Interviewer: The target is a hemerythrin-like domain-containing protein from Eubacteriales: MIQWEKQYELGIKSIDDQHRRLIEITSDLSVLLTEAAYGEDIYDRMVEIIQALTNYTVYHFKFEEELFEKLNFEFKEKHILEHNNLIAEIEKLDLRAVDEDQITYGKKILKFLITWVFKHISGSDVLYRDLFIENGIA

The starting minibinder is: GSAEAEEMLRYKELVRSEMQRFFERYMEMRENGASEEELDALIERVLDELDMLIDAAARIAEDIRRRREDHLADTRRKRR

A model of the two together, with the target as the first chain:
Amino acid sequence: MIQWEKQYELGIKSIDDQHRRLIEITSDLSVLLTEAAYGEDIYDRMVEIIQALTNYTVYHFKFEEELFEKLNFEFKEKHILEHNNLIAEIEKLDLRAVDEDQITYGKKILKFLITWVFKHISGSDVLYRDLFIENGIA
Amino acid sequence: GSAEAEEMLRYKELVRSEMQRFFERYMEMRENGASEEELDALIERVLDELDMLIDAAARIAEDIRRRREDHLADTRRKRR
Repeated sequence: MIQWEKQYELGIKSIDDQHRRLIEITSDLSVLLTEAAYGEDIYDRMVEIIQALTNYTVYHFKFEEELFEKLNFEFKEKHILEHNNLIAEIEKLDLRAVDEDQITYGKKILKFLITWVFKHISGSDVLYRDLFIENGIA
Repeated sequence: GSAEAEEMLRYKELVRSEMQRFFERYMEMRENGASEEELDALIERVLDELDMLIDAAARIAEDIRRRREDHLADTRRKRR
């Protein structure tokens, strides 16, 4: 009982830290768009940030899926499908359009990524609540 | 130049601070049991604020460039 709660709490803290990291990477894009407003050419750096976000997202999703497997979470398959769909949406981003208008297209990408990241965090909150209830934590 | 660089650094810090404050507010609201609708509203507010900050930065950068060009034109007239 106590050992289970400690392991679960450590996993949740790790997920929260990873969510914070996702926000930090997304924030780097927001800062980069400010540089474009002052005339800087941000294309290469935008590609790098989006690649870093993609790579970290894959790592983060794998961590979540392994945690839910350890806890034998009933809806893990649905969550894995949602993860795969979100990765596919990121991979569909057409970065070539950024070269034509970096501020306008970059703002569209930023809005998509912020919305995507926070919707994921919100979905994880619902999942945490279910896990707490299933394990009698409150 | 220097004025443009100082304004750019100011706006970068404002954007960075806004993203940090948003994350902290989001986590606080989530921990206190905020509804999904309340959290969605926070996301929408932050998106609007970031859009406004980026647009404001672009307008100030344009004003600085215009003033610099006016100064250079005036300097060329005085040298002749």

Designer: All structures and binding effects here come from computer models, not measurements.

Interviewer: What happens with glutamine in place of the binder's Asp55 and valine in place of Ala58?

Designer: That mutant is a poorer predicted binder. Asp55 pairs with target Lys107 and Ala58 rests against target Ala37, but the mutant has no reliable pose. Lost charge pairing or crowding could be responsible.

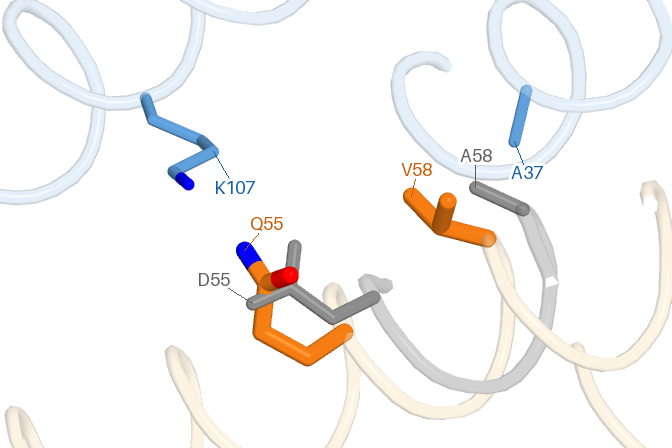
Valine replacing Ala58 and glutamine replacing Asp55, old side chains gray and new orange, with target Ala37 and Lys107 in blue. Only one of the repeated predictions is pictured each time, with dashes for its possible hydrogen bonds; some don't hold up in repeat predictions, and the text doesn't count them.

Interviewer: And glutamate in place of Arg16?

Designer: The swap is predicted to improve binding and joins the parent sequence. Both side chains touch target Val31, so the local contact doesn't explain it. Elsewhere, binder Tyr11 gains target Tyr38, while binder Phe22 and Ile43 reach target Ile114, suggesting closer nonpolar packing.

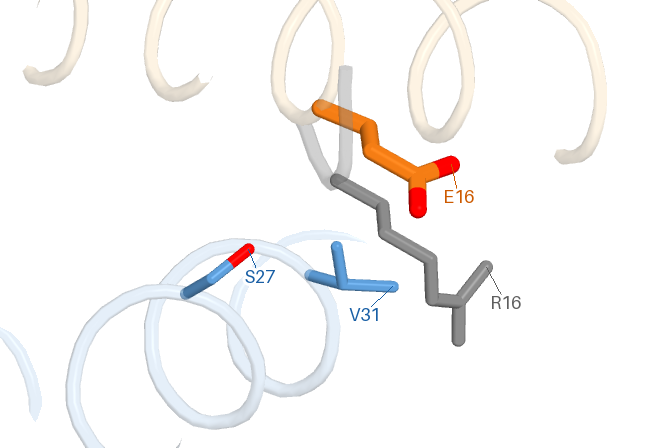
Glutamate replacing Arg16, with target Ser27 and Val31.

Interviewer: What about tyrosine in place of Glu7 and serine in place of Met8?

Designer: Together they are computed to be unfavorable. Position 7 still meets target Tyr38. Methionine lies against target Glu35 and Tyr38, whereas the short serine only grazes the ring, so lost packing is a plausible cause.

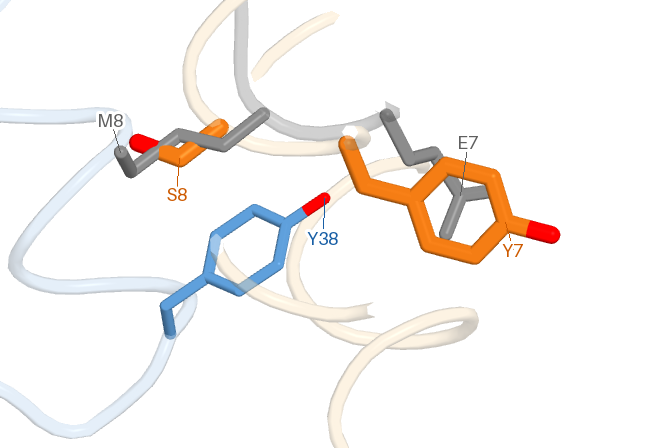
Serine replacing Met8 and tyrosine replacing Glu7 by target Tyr38, with the old binder overlaid on the new pose.

Interviewer: Leucine in place of Ile43, with histidine in place of Ala61?

Designer: This mutant is predicted to bind more weakly. Position 43 trades target Ile114 and Lys119 for Thr115, and binder Phe22 also loses Ile114. Those losses may outweigh histidine's new hydrogen bond to the backbone of target Tyr38.

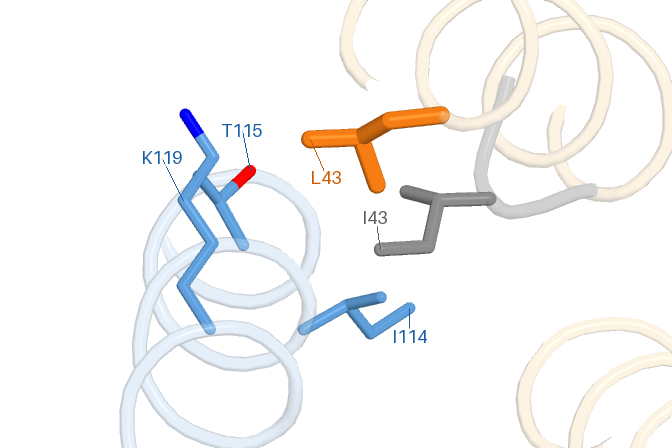
Leucine replacing Ile43, with target Ile114, Thr115 and Lys119.

Interviewer: How about histidine in place of Phe23 and leucine in place of Ala61?

Designer: The pair is predicted to impair binding. Histidine hydrogen-bonds to target Ser122 but gives up phenylalanine's contact with target Phe118. Leucine keeps target Tyr38, yet the pose moves and binder Glu7 and Tyr11 lose that residue. Either swap could be responsible.

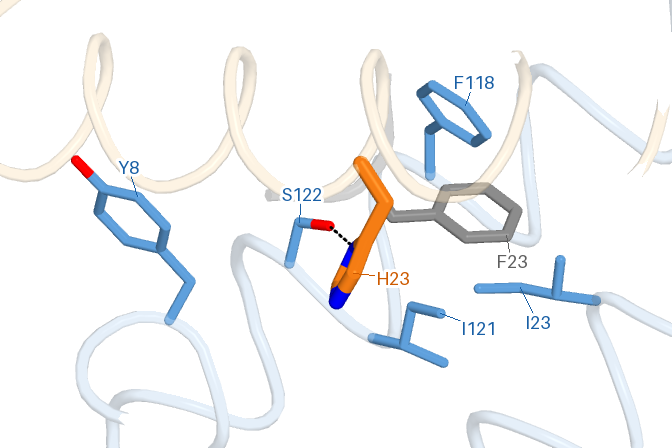
Histidine replacing Phe23 near target Ile23, Phe118, Ile121 and Ser122, with the old binder overlaid on the new pose.

Interviewer: What does histidine in place of Met19 do?

Designer: It makes a far poorer predicted binder. Methionine touches target Thr26, Ser30 and Ile114; histidine touches Ser27 and Ile114. Binder Tyr11, Tyr26 and Ile43 lose contacts too. A rigid, polar ring probably fits badly where a flexible, nonpolar chain sits.

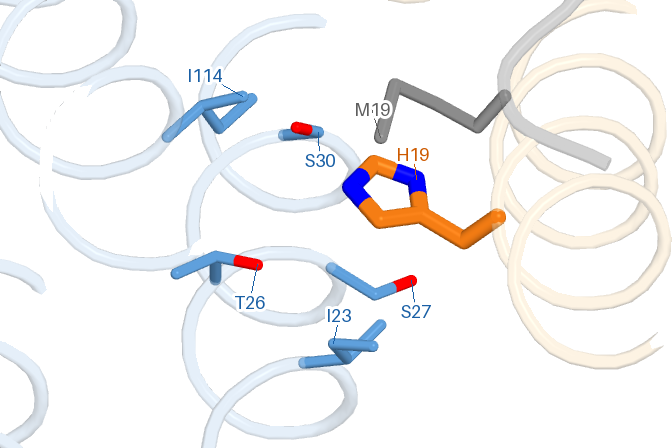
Histidine replacing Met19, with target Thr26, Ser27, Ser30 and Ile114.

Interviewer: And phenylalanine in place of Tyr26?

Designer: Predicted binding is about the same, so the parent sequence stays. The ring keeps target Phe118 and Ser122 and adds Ile121, amid gains and losses elsewhere. The hydroxyl appears dispensable in this background.

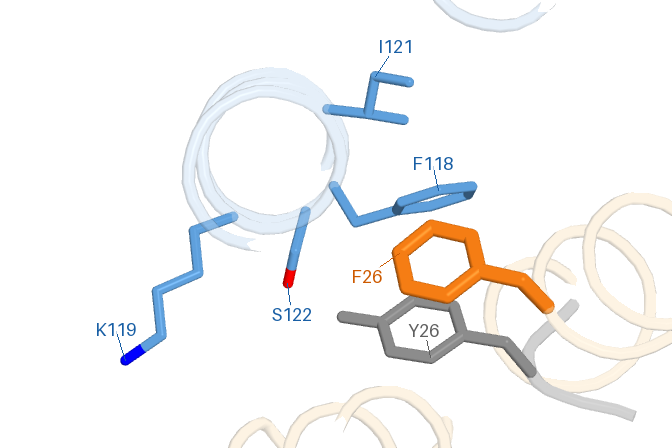
Phenylalanine replacing Tyr26, with target Phe118, Ile121 and Ser122.

Interviewer: Isoleucine in place of Lys12, with serine in place of Ala61?

Designer: That combination is computed to be unfavorable. Isoleucine retains target Val31 and Thr34 but loses lysine's salt bridge to target Glu35, while position 61 still touches target Tyr38. The missing charge is a likely cause, though it isn't isolated.

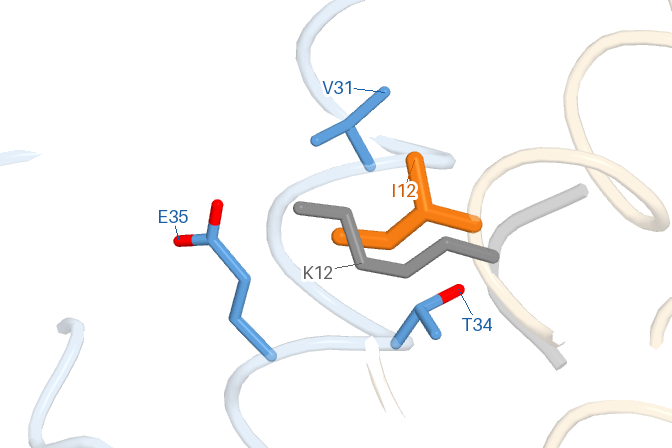
Isoleucine replacing Lys12, with target Val31, Thr34 and Glu35.

Interviewer: What about aspartate in place of Ile43 and glutamate in place of Asp55?

Designer: The mutant is predicted to bind much more weakly. Aspartate forms a salt bridge with target Lys119 but gives up nonpolar contact with target Ile114. Glutamate, equally charged but longer, loses the bridge to target Lys107. Both losses may contribute.

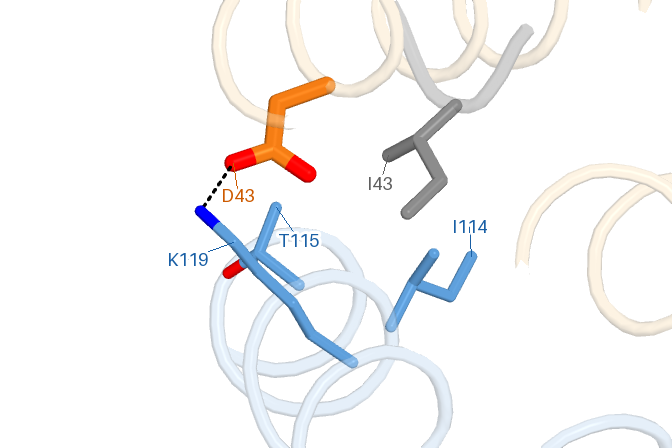
Aspartate replacing Ile43, with target Ile114, Thr115 and Lys119.

Interviewer: Isoleucine in place of Leu47, with serine in place of Ala61?

Designer: This is a better predicted binder, and both swaps carry forward. Position 47 keeps target Lys111 but loses Ile114, and position 61 stays against target Tyr38, which hardly explains the gain. It may arise farther off, where binder Met27 now touches target Ile121 and binder Arg30 hydrogen-bonds to that residue's backbone.

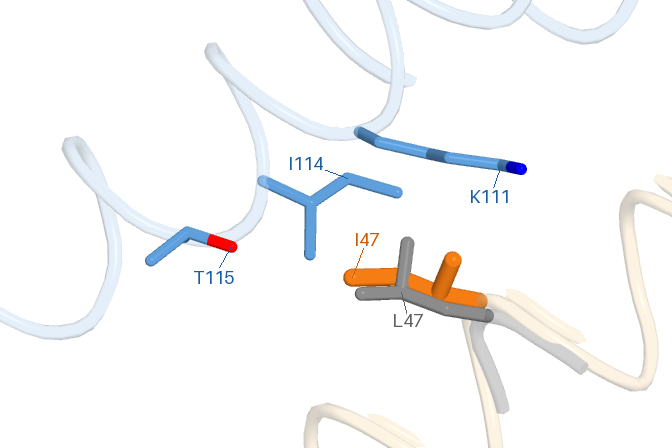
Isoleucine replacing Leu47, with target Lys111, Ile114 and Thr115.

Interviewer: How about serine in place of Glu7 and threonine in place of Ile60?

Designer: The pair is computed to be favorable and enters the parent sequence. Serine keeps the packing and backbone hydrogen bond with target Tyr38 and adds a side-chain hydrogen bond. Position 60 only brushes that tyrosine either way. The small hydroxyl group may suit this spot, but the credit can't be divided.

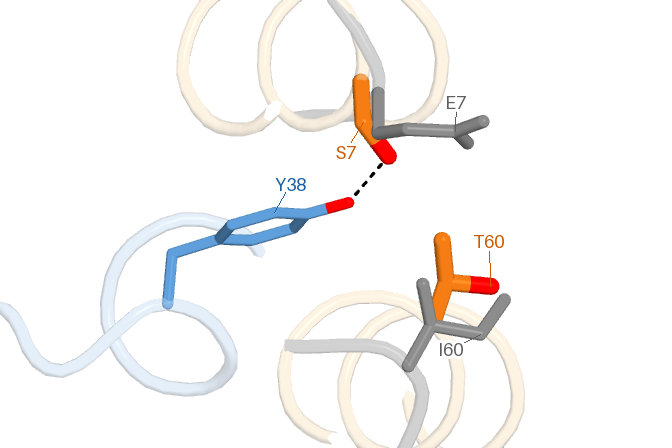
Serine replacing Glu7 and threonine replacing Ile60, with target Tyr38.

Interviewer: And tyrosine in place of Gln20, with serine in place of Arg30?

Designer: Predicted binding hardly changes, and neither is kept. Tyrosine reaches target Ile23 and Ser27, where glutamine has no consistent contact. Serine loses arginine's salt bridges to target Asp16 and Asp125. The effects may cancel.

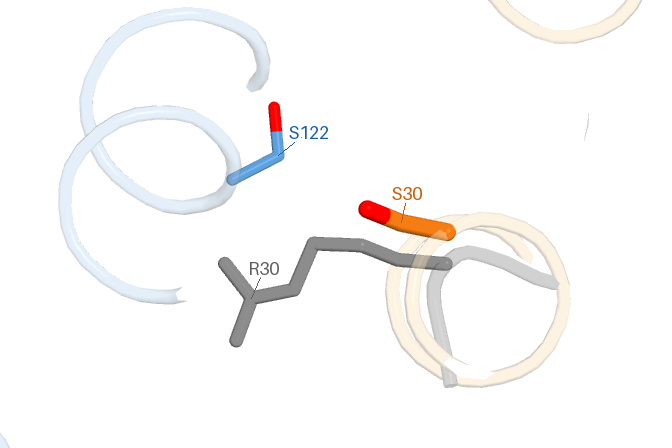
Serine replacing Arg30 near target Ser122, with the old binder overlaid on the new pose.

Interviewer: What of leucine in place of Met19 and glutamate in place of Ala58?

Designer: They are computed to be roughly neutral, so the parent sequence stands. Leucine, nonpolar like methionine, preserves contact with target Thr26 and Ser27. Glutamate lies against target Ala37 and Ile103, whereas alanine only skims Ala37.

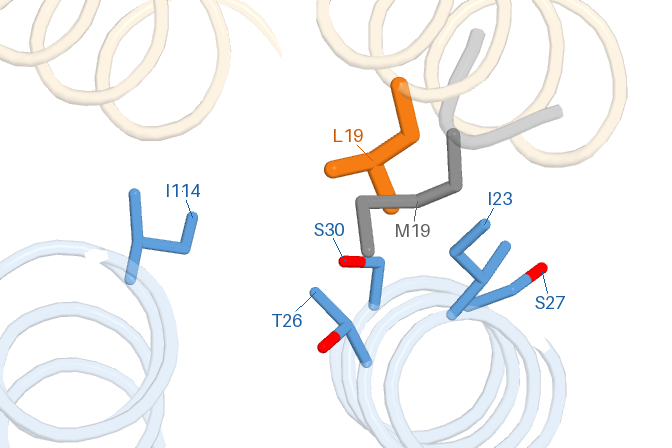
Leucine replacing Met19, with target Thr26, Ser27 and Ile114.

Interviewer: Lysine in place of Glu4, with methionine in place of Leu39?

Designer: The mutant is predicted to bind about equally and isn't adopted. Glutamate scarcely reaches target Tyr38, while lysine rests against it, hydrogen-bonds to its backbone and pairs with target Glu40. Position 39 has no lasting target contact either way. The added contacts don't explain the flat result.

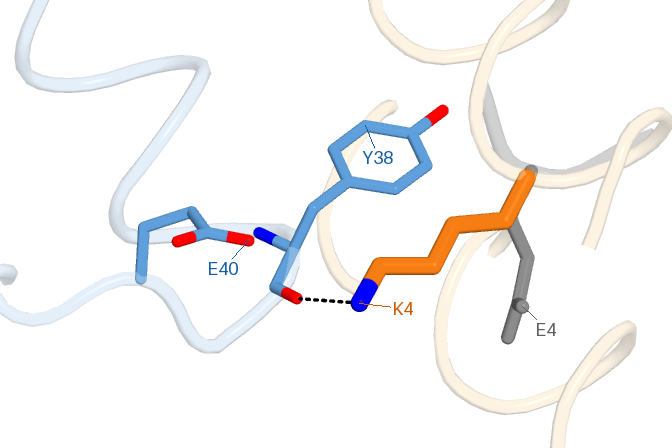
Lysine replacing Glu4, with target Tyr38 and Glu40.

Interviewer: What about glutamate in place of Ala58 by itself?

Designer: Predicted binding is essentially unchanged, so alanine stays. The fuller contact with target Ala37 and Ile103 brings no evident benefit. This also suggests that leucine at position 19 is tolerated, rather than rescued by its partner swap.

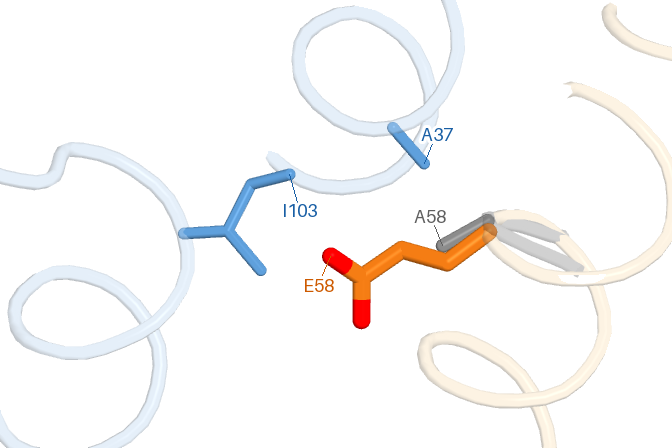
Glutamate replacing Ala58, with target Ala37 and Ile103.

Interviewer: And asparagine in place of Ser7, with phenylalanine in place of Lys12?

Designer: These swaps are predicted to impair binding greatly. Asparagine preserves the hydrogen bonds to target Tyr38. Phenylalanine still touches target Val31, Thr34 and Glu35 but cannot form the salt bridge. The binder also shifts, and its Val15 and Met19 lose contacts. Lost charge is again a suspect, though neither swap is isolated.

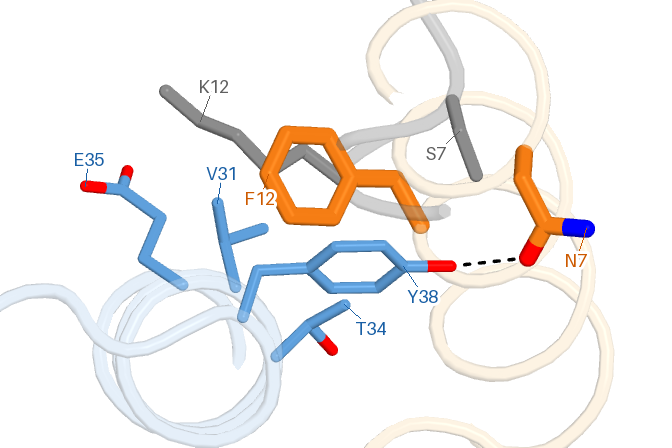
Phenylalanine replacing Lys12 and asparagine replacing Ser7, with target Val31, Thr34, Glu35 and Tyr38.

Interviewer: Which design comes out best overall?

Designer: The one carrying Ser7, Glu16, Ile47, Thr60 and Ser61. It has a confidently modelled interface and is predicted to bind far more tightly than the start: GSAEAESMLRYKELVESEMQRFFERYMEMRENGASEEELDALIERVIDELDMLIDAAARTSEDIRRRREDHLADTRRKRR

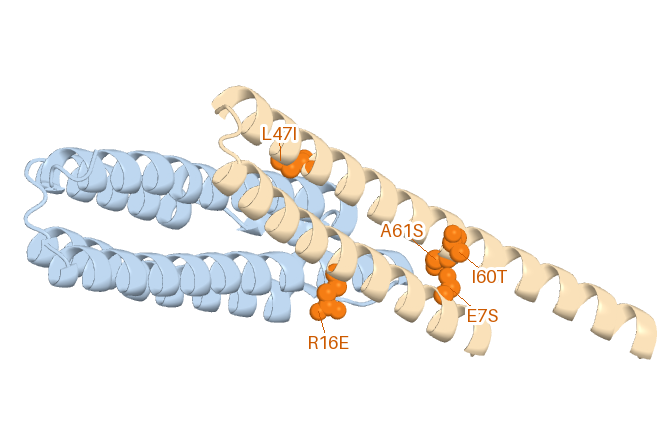
The whole final complex, target pale blue and binder pale orange, with side chains that differ from the start as orange spheres.

Interviewer: So what does this target want from a binder?

Designer: The predictions favor two helices combining nonpolar packing with charge pairs. Around target Tyr38, they favor binder Met8 and Tyr11 alongside small hydrogen-bonding serines at 7 and 61, although each serine arrives with another swap. Binder Val15 and a nonpolar residue at 19 cover the target helix from Thr26 to Val31, with glutamate preferred over arginine at binder position 16. The binder's aromatic residues 22, 23 and 26, plus Ile43, gather around target Phe118, while its Ile47 meets target Lys111 and Ile114 in the final model, and its Ile54 meets target Leu33.

The modelled salt bridges join binder Lys12 to target Glu35, binder Asp51 and Asp55 to target Lys107, and binder Arg30, seemingly more negotiable, to target Asp16 and Asp125. The predictions argue against histidine at binder position 19 and, from paired swaps only, against shrinking Met8, removing Lys12's charge, or replacing Phe23, Ile43 or Asp55.